# Mutating a minibinder against a Citrus DC1 domain

A tyrosine jutting from a long loop marked the binding site on the target, a DC1 domain-containing protein from Citrus. The binder was a helical protein of 64 residues. All structures here were computed, and each effect on binding came from a calculation rather than an experiment.

Target sequence: MELQHFSHNHPLIFNNDKQTNNHSIDETCCSACGENLSSTSPAGHYGCVECKYFLHKTCAELPNEINHFLHPQHPLTLIAEFNSYNYCNACTDLSDGFFYDCVKCNFCIHSTCSSLPRVRKFECHQHPITLHINPAEESSIGICQICNIKTTPSCVAYYCTDCNFAAHFLCVHEEI

Starting binder: SPPTEEQQREARKLPRREGLRIRRRVQEEVRRRMGHHLSRDPLHEIVEREALEEVLEAVRERQQ

A model of the two together, with the target as the first chain:
Amino acid sequence: MELQHFSHNHPLIFNNDKQTNNHSIDETCCSACGENLSSTSPAGHYGCVECKYFLHKTCAELPNEINHFLHPQHPLTLIAEFNSYNYCNACTDLSDGFFYDCVKCNFCIHSTCSSLPRVRKFECHQHPITLHINPAEESSIGICQICNIKTTPSCVAYYCTDCNFAAHFLCVHEEI
Amino acid sequence: SPPTEEQQREARKLPRREGLRIRRRVQEEVRRRMGHHLSRDPLHEIVEREALEEVLEAVRERQQ
């Protein structure tokens, strides 16, 4: 079926085939998140073949506005950034695509980062750790117990509510 | 040293997707070298500085 989506000027056509006449879902990336369409293959996808613009069904159905625990002060608005690129306030990665953005503040996060759980158990600590924004006051932030470098004021970090554990976002999420 | 206004203007001639690809690869290399502790703005400054030469070279190659 057809979808008029805020991020694209042409109607997007729904398709749930593993392979369409004009593209392979393994070789085509979602414009919102950069991952292959096959990452949510059974759910289907929306696309404009003429423009080579494709979205996972889940990405196409993202709410226009959310309240997020990383920025409780203001609602975040879904935006599509394809003329430039942004840094994510959570993972710090530079990318284009879909972001949840605060109209009033210099705060935005990837749409995919907005789905990260607030509390999760990782191997780096015996208790579940909480994702939060460090306070602005430097005396109130901890040293990352993974790399031994102080975490950054006003930036995303993990902490343990049960003990004095802190860690950088990227140190927890380990990259090759 | 920071990029000049002329370098910045010339760098913008590169198609966005190609420029983003170069910058993301440079970002991965910076993190591998410097660790995962850099916050957003310092990381961005280093990435832009280190990607500049490669971006400008890609612009020149397209003009040939």

That tyrosine, target Y87, lay against binder R40 and H44 in helix 3. Helix 2 ran along the same target loop, from F82 to D96, while binder H36 and H37, between these helices, reached target L170 and I149, respectively. The starting binder served as the first lead.

## 1. L20Y/H44K

The predicted binding change for L20Y/H44K was a decrease. Binder L20, in helix 2, had rested against target Y85, L94, S95 and D96, and H44 against Y87. The mutations put a larger ring at the first position and a flexible cation at the second. The variant could not be placed reliably, so neither could be singled out.

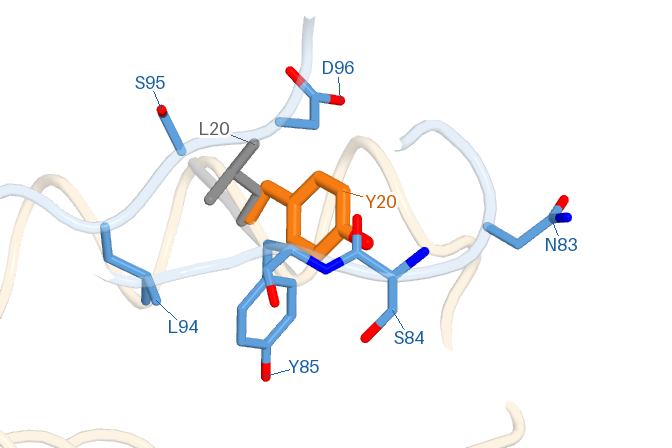
L20Y overlaid on the earlier pose near target Y85, L94, S95 and D96, with the old side chain gray, the new one orange and target residues blue. These views use one predicted model apiece and draw its polar contacts as dashes; some don't hold up in repeat predictions, and the text doesn't count them.

## 2. R23M

R23M was flagged as a possible loss of predicted affinity. Binder R23, in helix 2, had leaned on target Y85 and L94 and hydrogen-bonded to Y85. Methionine offered a long nonpolar chain without the charged, hydrogen-bonding tip. That tip may have mattered, though no dependable pose emerged to show it.

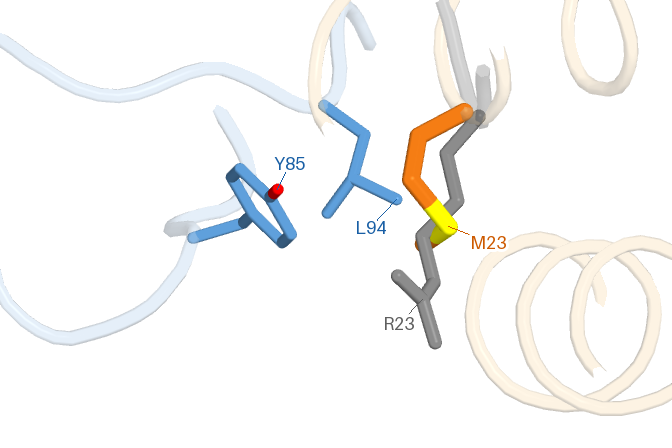
R23M beside target Y85 and L94.

## 3. L20Y

L20Y alone seemed to diminish predicted affinity, and its placement was again uncertain. The tyrosine was therefore enough to set back the starting binder without H44K. Its rigid ring perhaps fitted poorly where leucine had sat between target Y85 and L94.

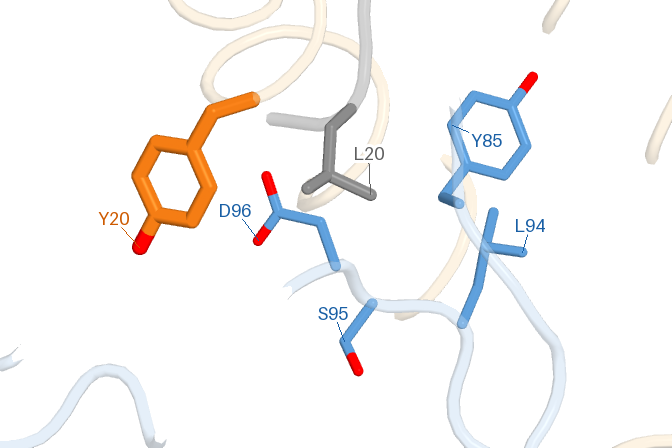
L20Y overlaid on the earlier pose near target Y85, L94, S95 and D96.

## 4. R23V/H37D/L43S

For R23V/H37D/L43S, computed binding went down. Valine shortened the side chain facing target Y85 and L94. Aspartate put a charge where binder H37 had touched target I149 and H168, and serine replaced a helix 3 leucine that had only grazed T92. With no trustworthy model of the complex, the cause stayed unresolved.

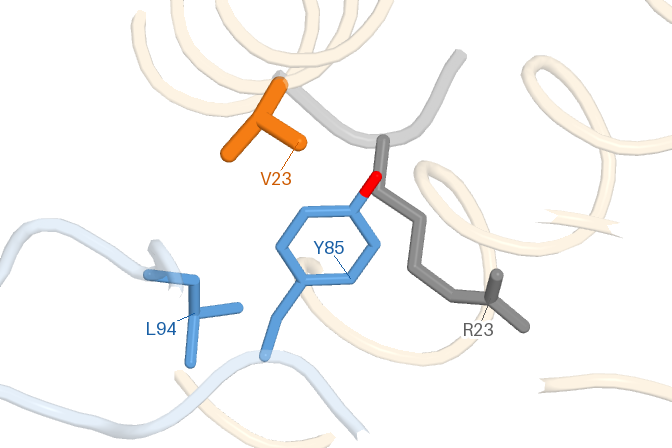
R23V beside target Y85 and L94.

## 5. R16I/L43M

R16I/L43M registered as a possible loss in modelled affinity. Binder R16, in helix 2, had contacted target F82 and S84, hydrogen-bonded to the F82 backbone and formed a salt bridge with D96. An isoleucine side chain could supply neither polar interaction. However, L43M changed helix 3 at the same time, and the variant had no convincing pose.

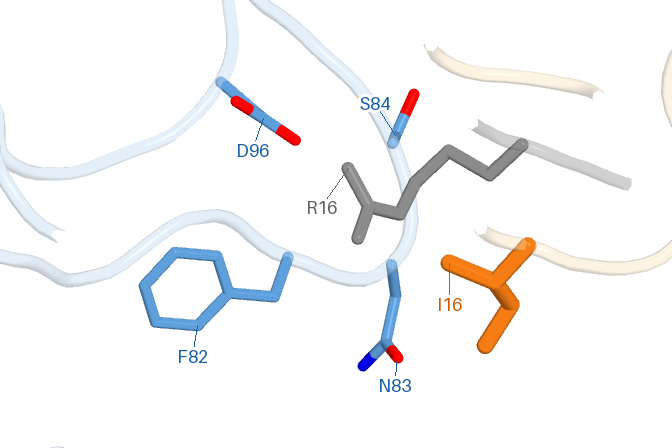
R16I overlaid on the earlier pose near target F82, N83, S84 and D96.

## 6. L43M

L43M alone appeared to weaken predicted binding and left the pose uncertain. The slight contact between binder L43 and target T92 did not explain this. The result also meant that the previous decrease could not simply be assigned to R16I.

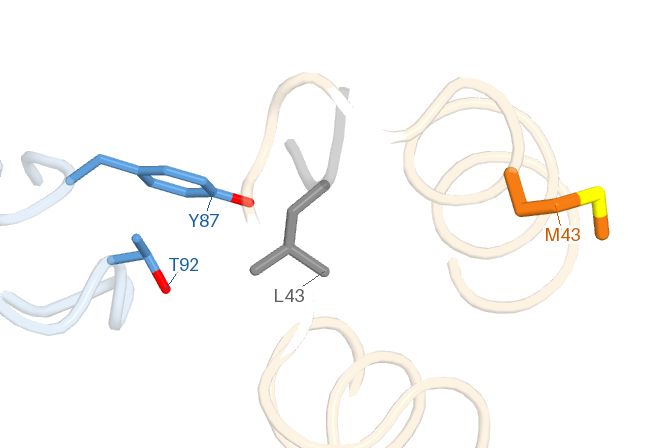
L43M overlaid on the earlier pose near target Y87 and T92.

## 7. L20Y/Q27L

The computed change for L20Y/Q27L was an increase in binding, and this design became the current lead. Binder Y20 lay against target L94, S95 and D96, without leucine's contact with Y85. In helix 2, Q27 had hydrogen-bonded to the backbone of target T92 and L94, whereas L27 rested on D93.

Binder L43 now pressed against target T92, and V47 met Y87. Meanwhile, binder R24 lost its hydrogen bond to the L94 backbone, and R31 its salt bridge to D93. Since L20Y alone had fared worse, Q27L made the difference in this pairing, perhaps by letting the helices settle differently on the loop.

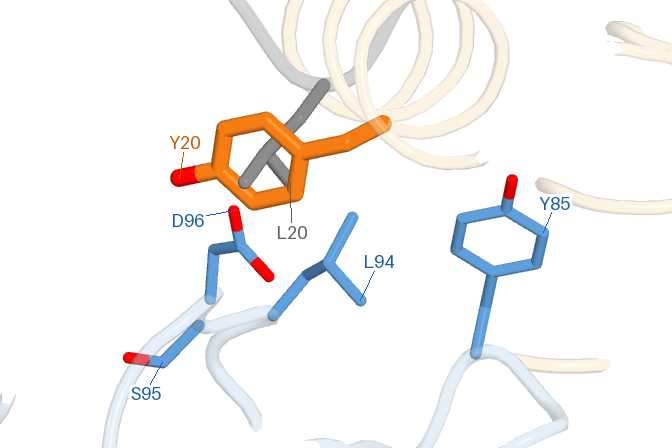
L20Y beside target Y85, L94, S95 and D96.

## 8. R23Q/H36V

R23Q/H36V was flagged for a large loss of predicted affinity. In the current lead, binder R23 touched target Y85, and H36 touched L170 and E174. Both replacements were smaller, and glutamine also removed a positive charge. Either could have reduced contact, but the variant's position on the target was too uncertain to tell.

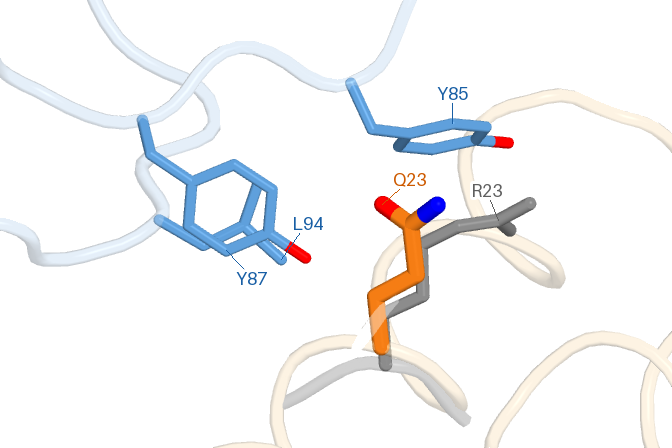
R23Q overlaid on the earlier pose near target Y85, Y87 and L94.

## 9. R12A/L43M/E61R

R12A/L43M/E61R seemed to reduce modelled affinity sharply, with no reliable pose. Binder R12, in helix 1, and E61, in helix 3, had made no lasting target contact, while L43 had rested on T92. Disturbing that contact was one possible cause, and altered charge within the binder was another.

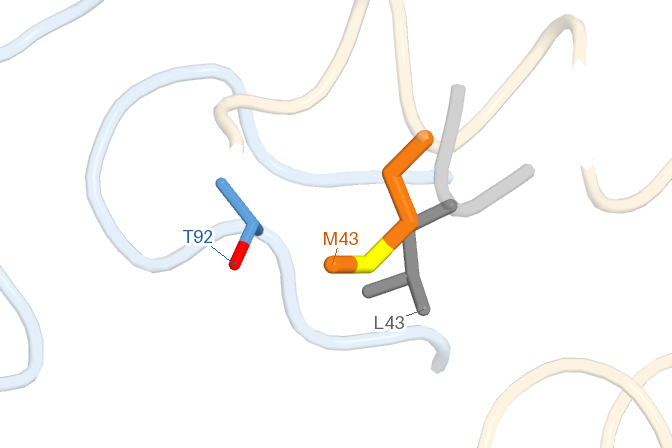
L43M beside target T92.

## 10. R23L/R40K/V47M

Predicted binding fell steeply with R23L/R40K/V47M. Binder R40 had lain along target Y87, C88 and N89, hydrogen-bonding to N89, N106 and the backbone of Y87 and N106. Lysine kept the charge but lacked arginine's broad array of donors. The other mutations changed the binder's contacts with target Y85 (R23) and Y87 (V47), and no credible pose was available to separate their effects.

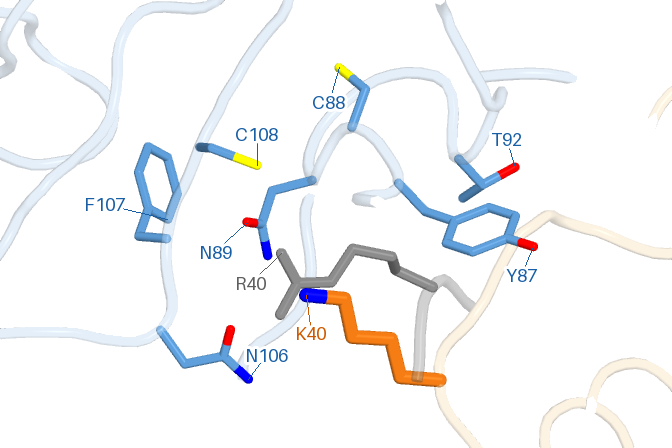
R40K overlaid on the earlier pose near target Y87, C88, N89 and N106.

## 11. E28R

E28R was marked as a possible gain in computed affinity and was carried into the current lead. Neither residue at this helix 2 position contacted the target consistently, but binder R31 regained its salt bridge to target D93. Replacing a nearby negative charge may have freed R31 or better suited the acidic loop, an indirect effect in either case.

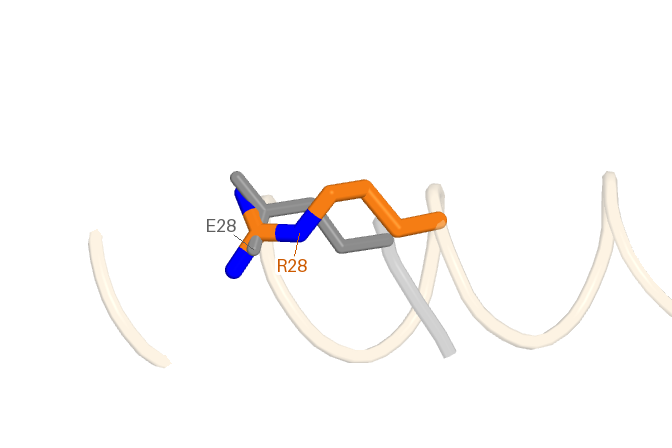
E28R, with no target residue close enough to be drawn.

## 12. L43Y

L43Y appeared to cut predicted affinity severely. Binder L43 had only brushed target T92, so little direct contact was at stake. A bulky ring may have been hard to accommodate there, although the complex was too poorly defined to reveal a clash.

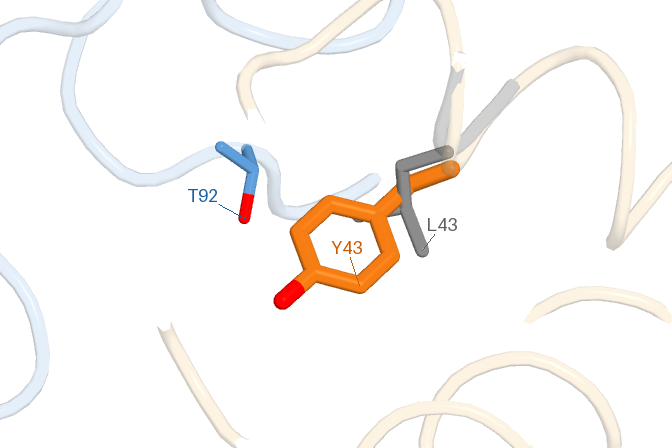
L43Y beside target T92.

## 13. R62Q

The predicted binding change for R62Q was essentially none, and the current lead stayed. Near the end of helix 3, neither arginine nor glutamine engaged the target. The salt bridge from binder R31 to target D93 disappeared, which cast doubt on it as the explanation for the gain with E28R.

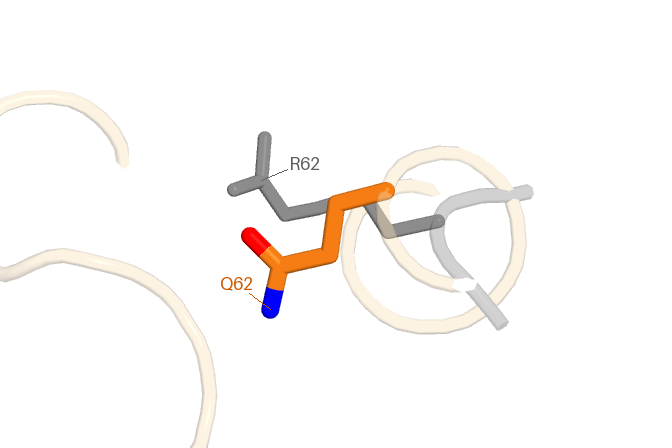
R62Q, with no target residue close enough to be drawn.

## 14. R40A

R40A was flagged as a possible loss of computed affinity. Alanine kept only a contact with target N89, giving up arginine's hydrogen bonds to Y87, N89 and N106 and its contact with C88. The R31 bridge to target D93 and the H36 contact with target C171 also went. This single mutation suggested that the site rewarded arginine's reach and hydrogen-bond donors.

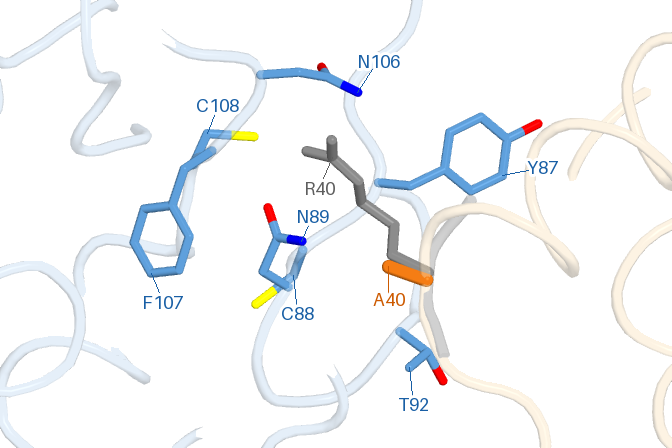
R40A beside target Y87, C88, N89 and N106.

## 15. P42E/L43M/H44K

P42E/L43M/H44K seemed to enhance predicted affinity greatly, and all three mutations entered the current lead. Binder M43 lay against target Y87, where leucine had skimmed T92. K44 kept histidine's contact with Y87, and binder L27 now reached that ring too. Position 42 made no persistent target contact before or after, though removing proline may have steadied helix 3.

The gain came despite lost interactions of binder R31, H36 and S39 with target D93, E174 and C155, respectively. Closer enclosure of Y87 was a plausible reason, but no single mutation could take the credit. L43M and H44K had both appeared in poorer designs, so their setting probably mattered.

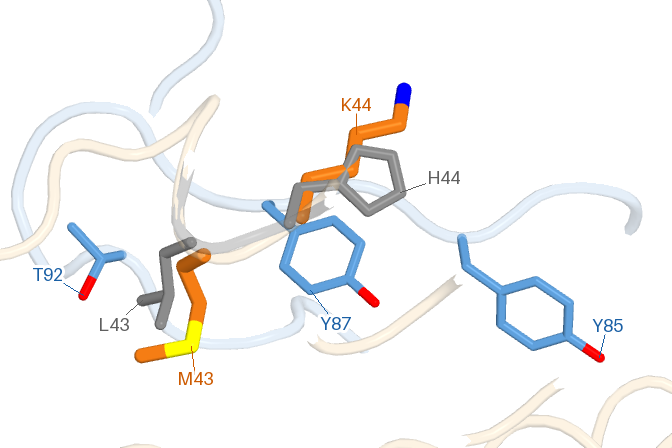
H44K and L43M beside target Y85, Y87 and T92.

## 16. R16I/L27A/M43S

Modelled binding showed a large decrease with R16I/L27A/M43S. Binder I16 touched only target N83, losing arginine's hydrogen bonds to F82, S84 and Y85 and its salt bridge to D96. A27 and S43 made only faint contacts, where the longer side chains had covered target Y87 and, for L27, D93 and L94.

Binder R31 regained its bridge to target D93 but lost its hydrogen bond to T92. The combined loss of polar and nonpolar contacts probably explained the drop.

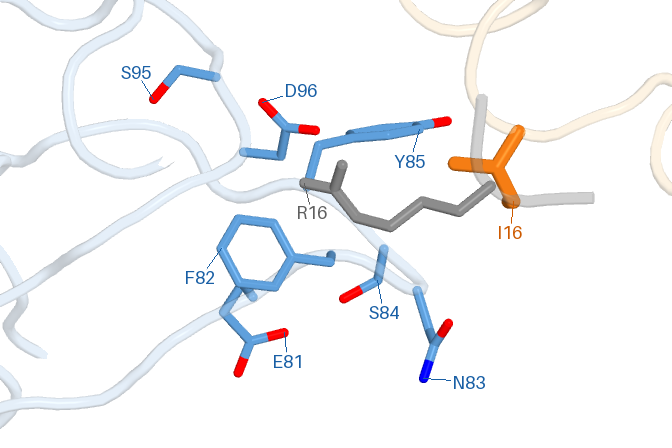
R16I beside target F82, N83, S84, Y85 and D96.

## 17. Y20N/R31F

Y20N/R31F was marked as a possible loss of predicted affinity. The smaller binder N20 kept contact with target Y85 and L94 but not S95 or D96. F31, in helix 2, still touched target L170 but could not reproduce arginine's hydrogen bond to T92. New interactions of binder R24, R40 and M43 with target D96, N86 and T92, respectively, apparently did not compensate. Neither mutation was isolated.

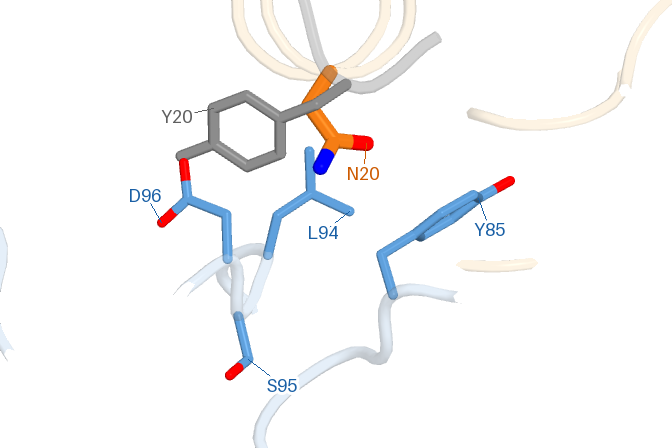
Y20N beside target Y85, L94, S95 and D96.

## What the predictions favored

The best binder was design 15, carrying L20Y/Q27L/E28R/P42E/L43M/H44K. Its predicted binding was far better than that of the starting binder, and its interface was modelled with confidence.

Final binder: SPPTEEQQREARKLPRREGYRIRRRVLREVRRRMGHHLSRDEMKEIVEREALEEVLEAVRERQQ

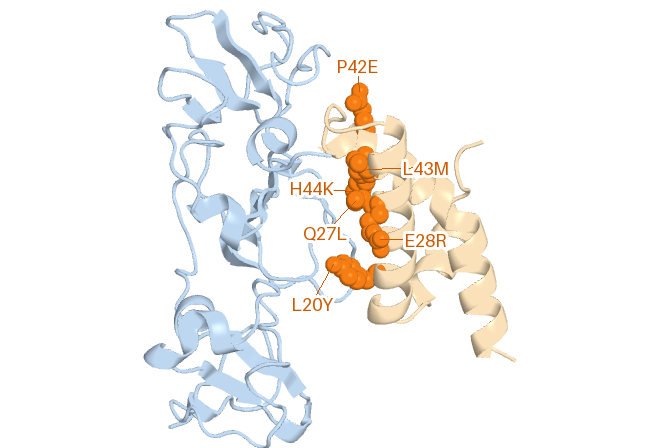
The final complex, with the target pale blue, the binder pale orange and the side chains that differ from the start as orange spheres.

The predictions favored surrounding target Y87 with nonpolar surface, supplied by binder L27, M43, V47 and the stem of K44, with E48 adding a hydrogen bond. Binder Y20 covered target Y85 and L94 through D96, but helped only as part of a pair with L27. M43 likewise appeared in an improvement only alongside E42 and K44.

Arginine was favored at binder position 40, for hydrogen bonds to target Y87, N89 and N106, and at 23, beside Y85 and L94. It was also preferred at 28, away from direct contact. Evidence from combined mutations supported keeping R16 for the target backbone and D96, R31 for T92, and the histidines at 36 and 37 against L170 and I149.

The predictions argued against replacing R23 or R40, placing tyrosine at 43, and shrinking positions 16, 27 and 43 together. They gave little reason to pursue the salt bridge from binder R31 to target D93, which came and went in better and worse designs alike.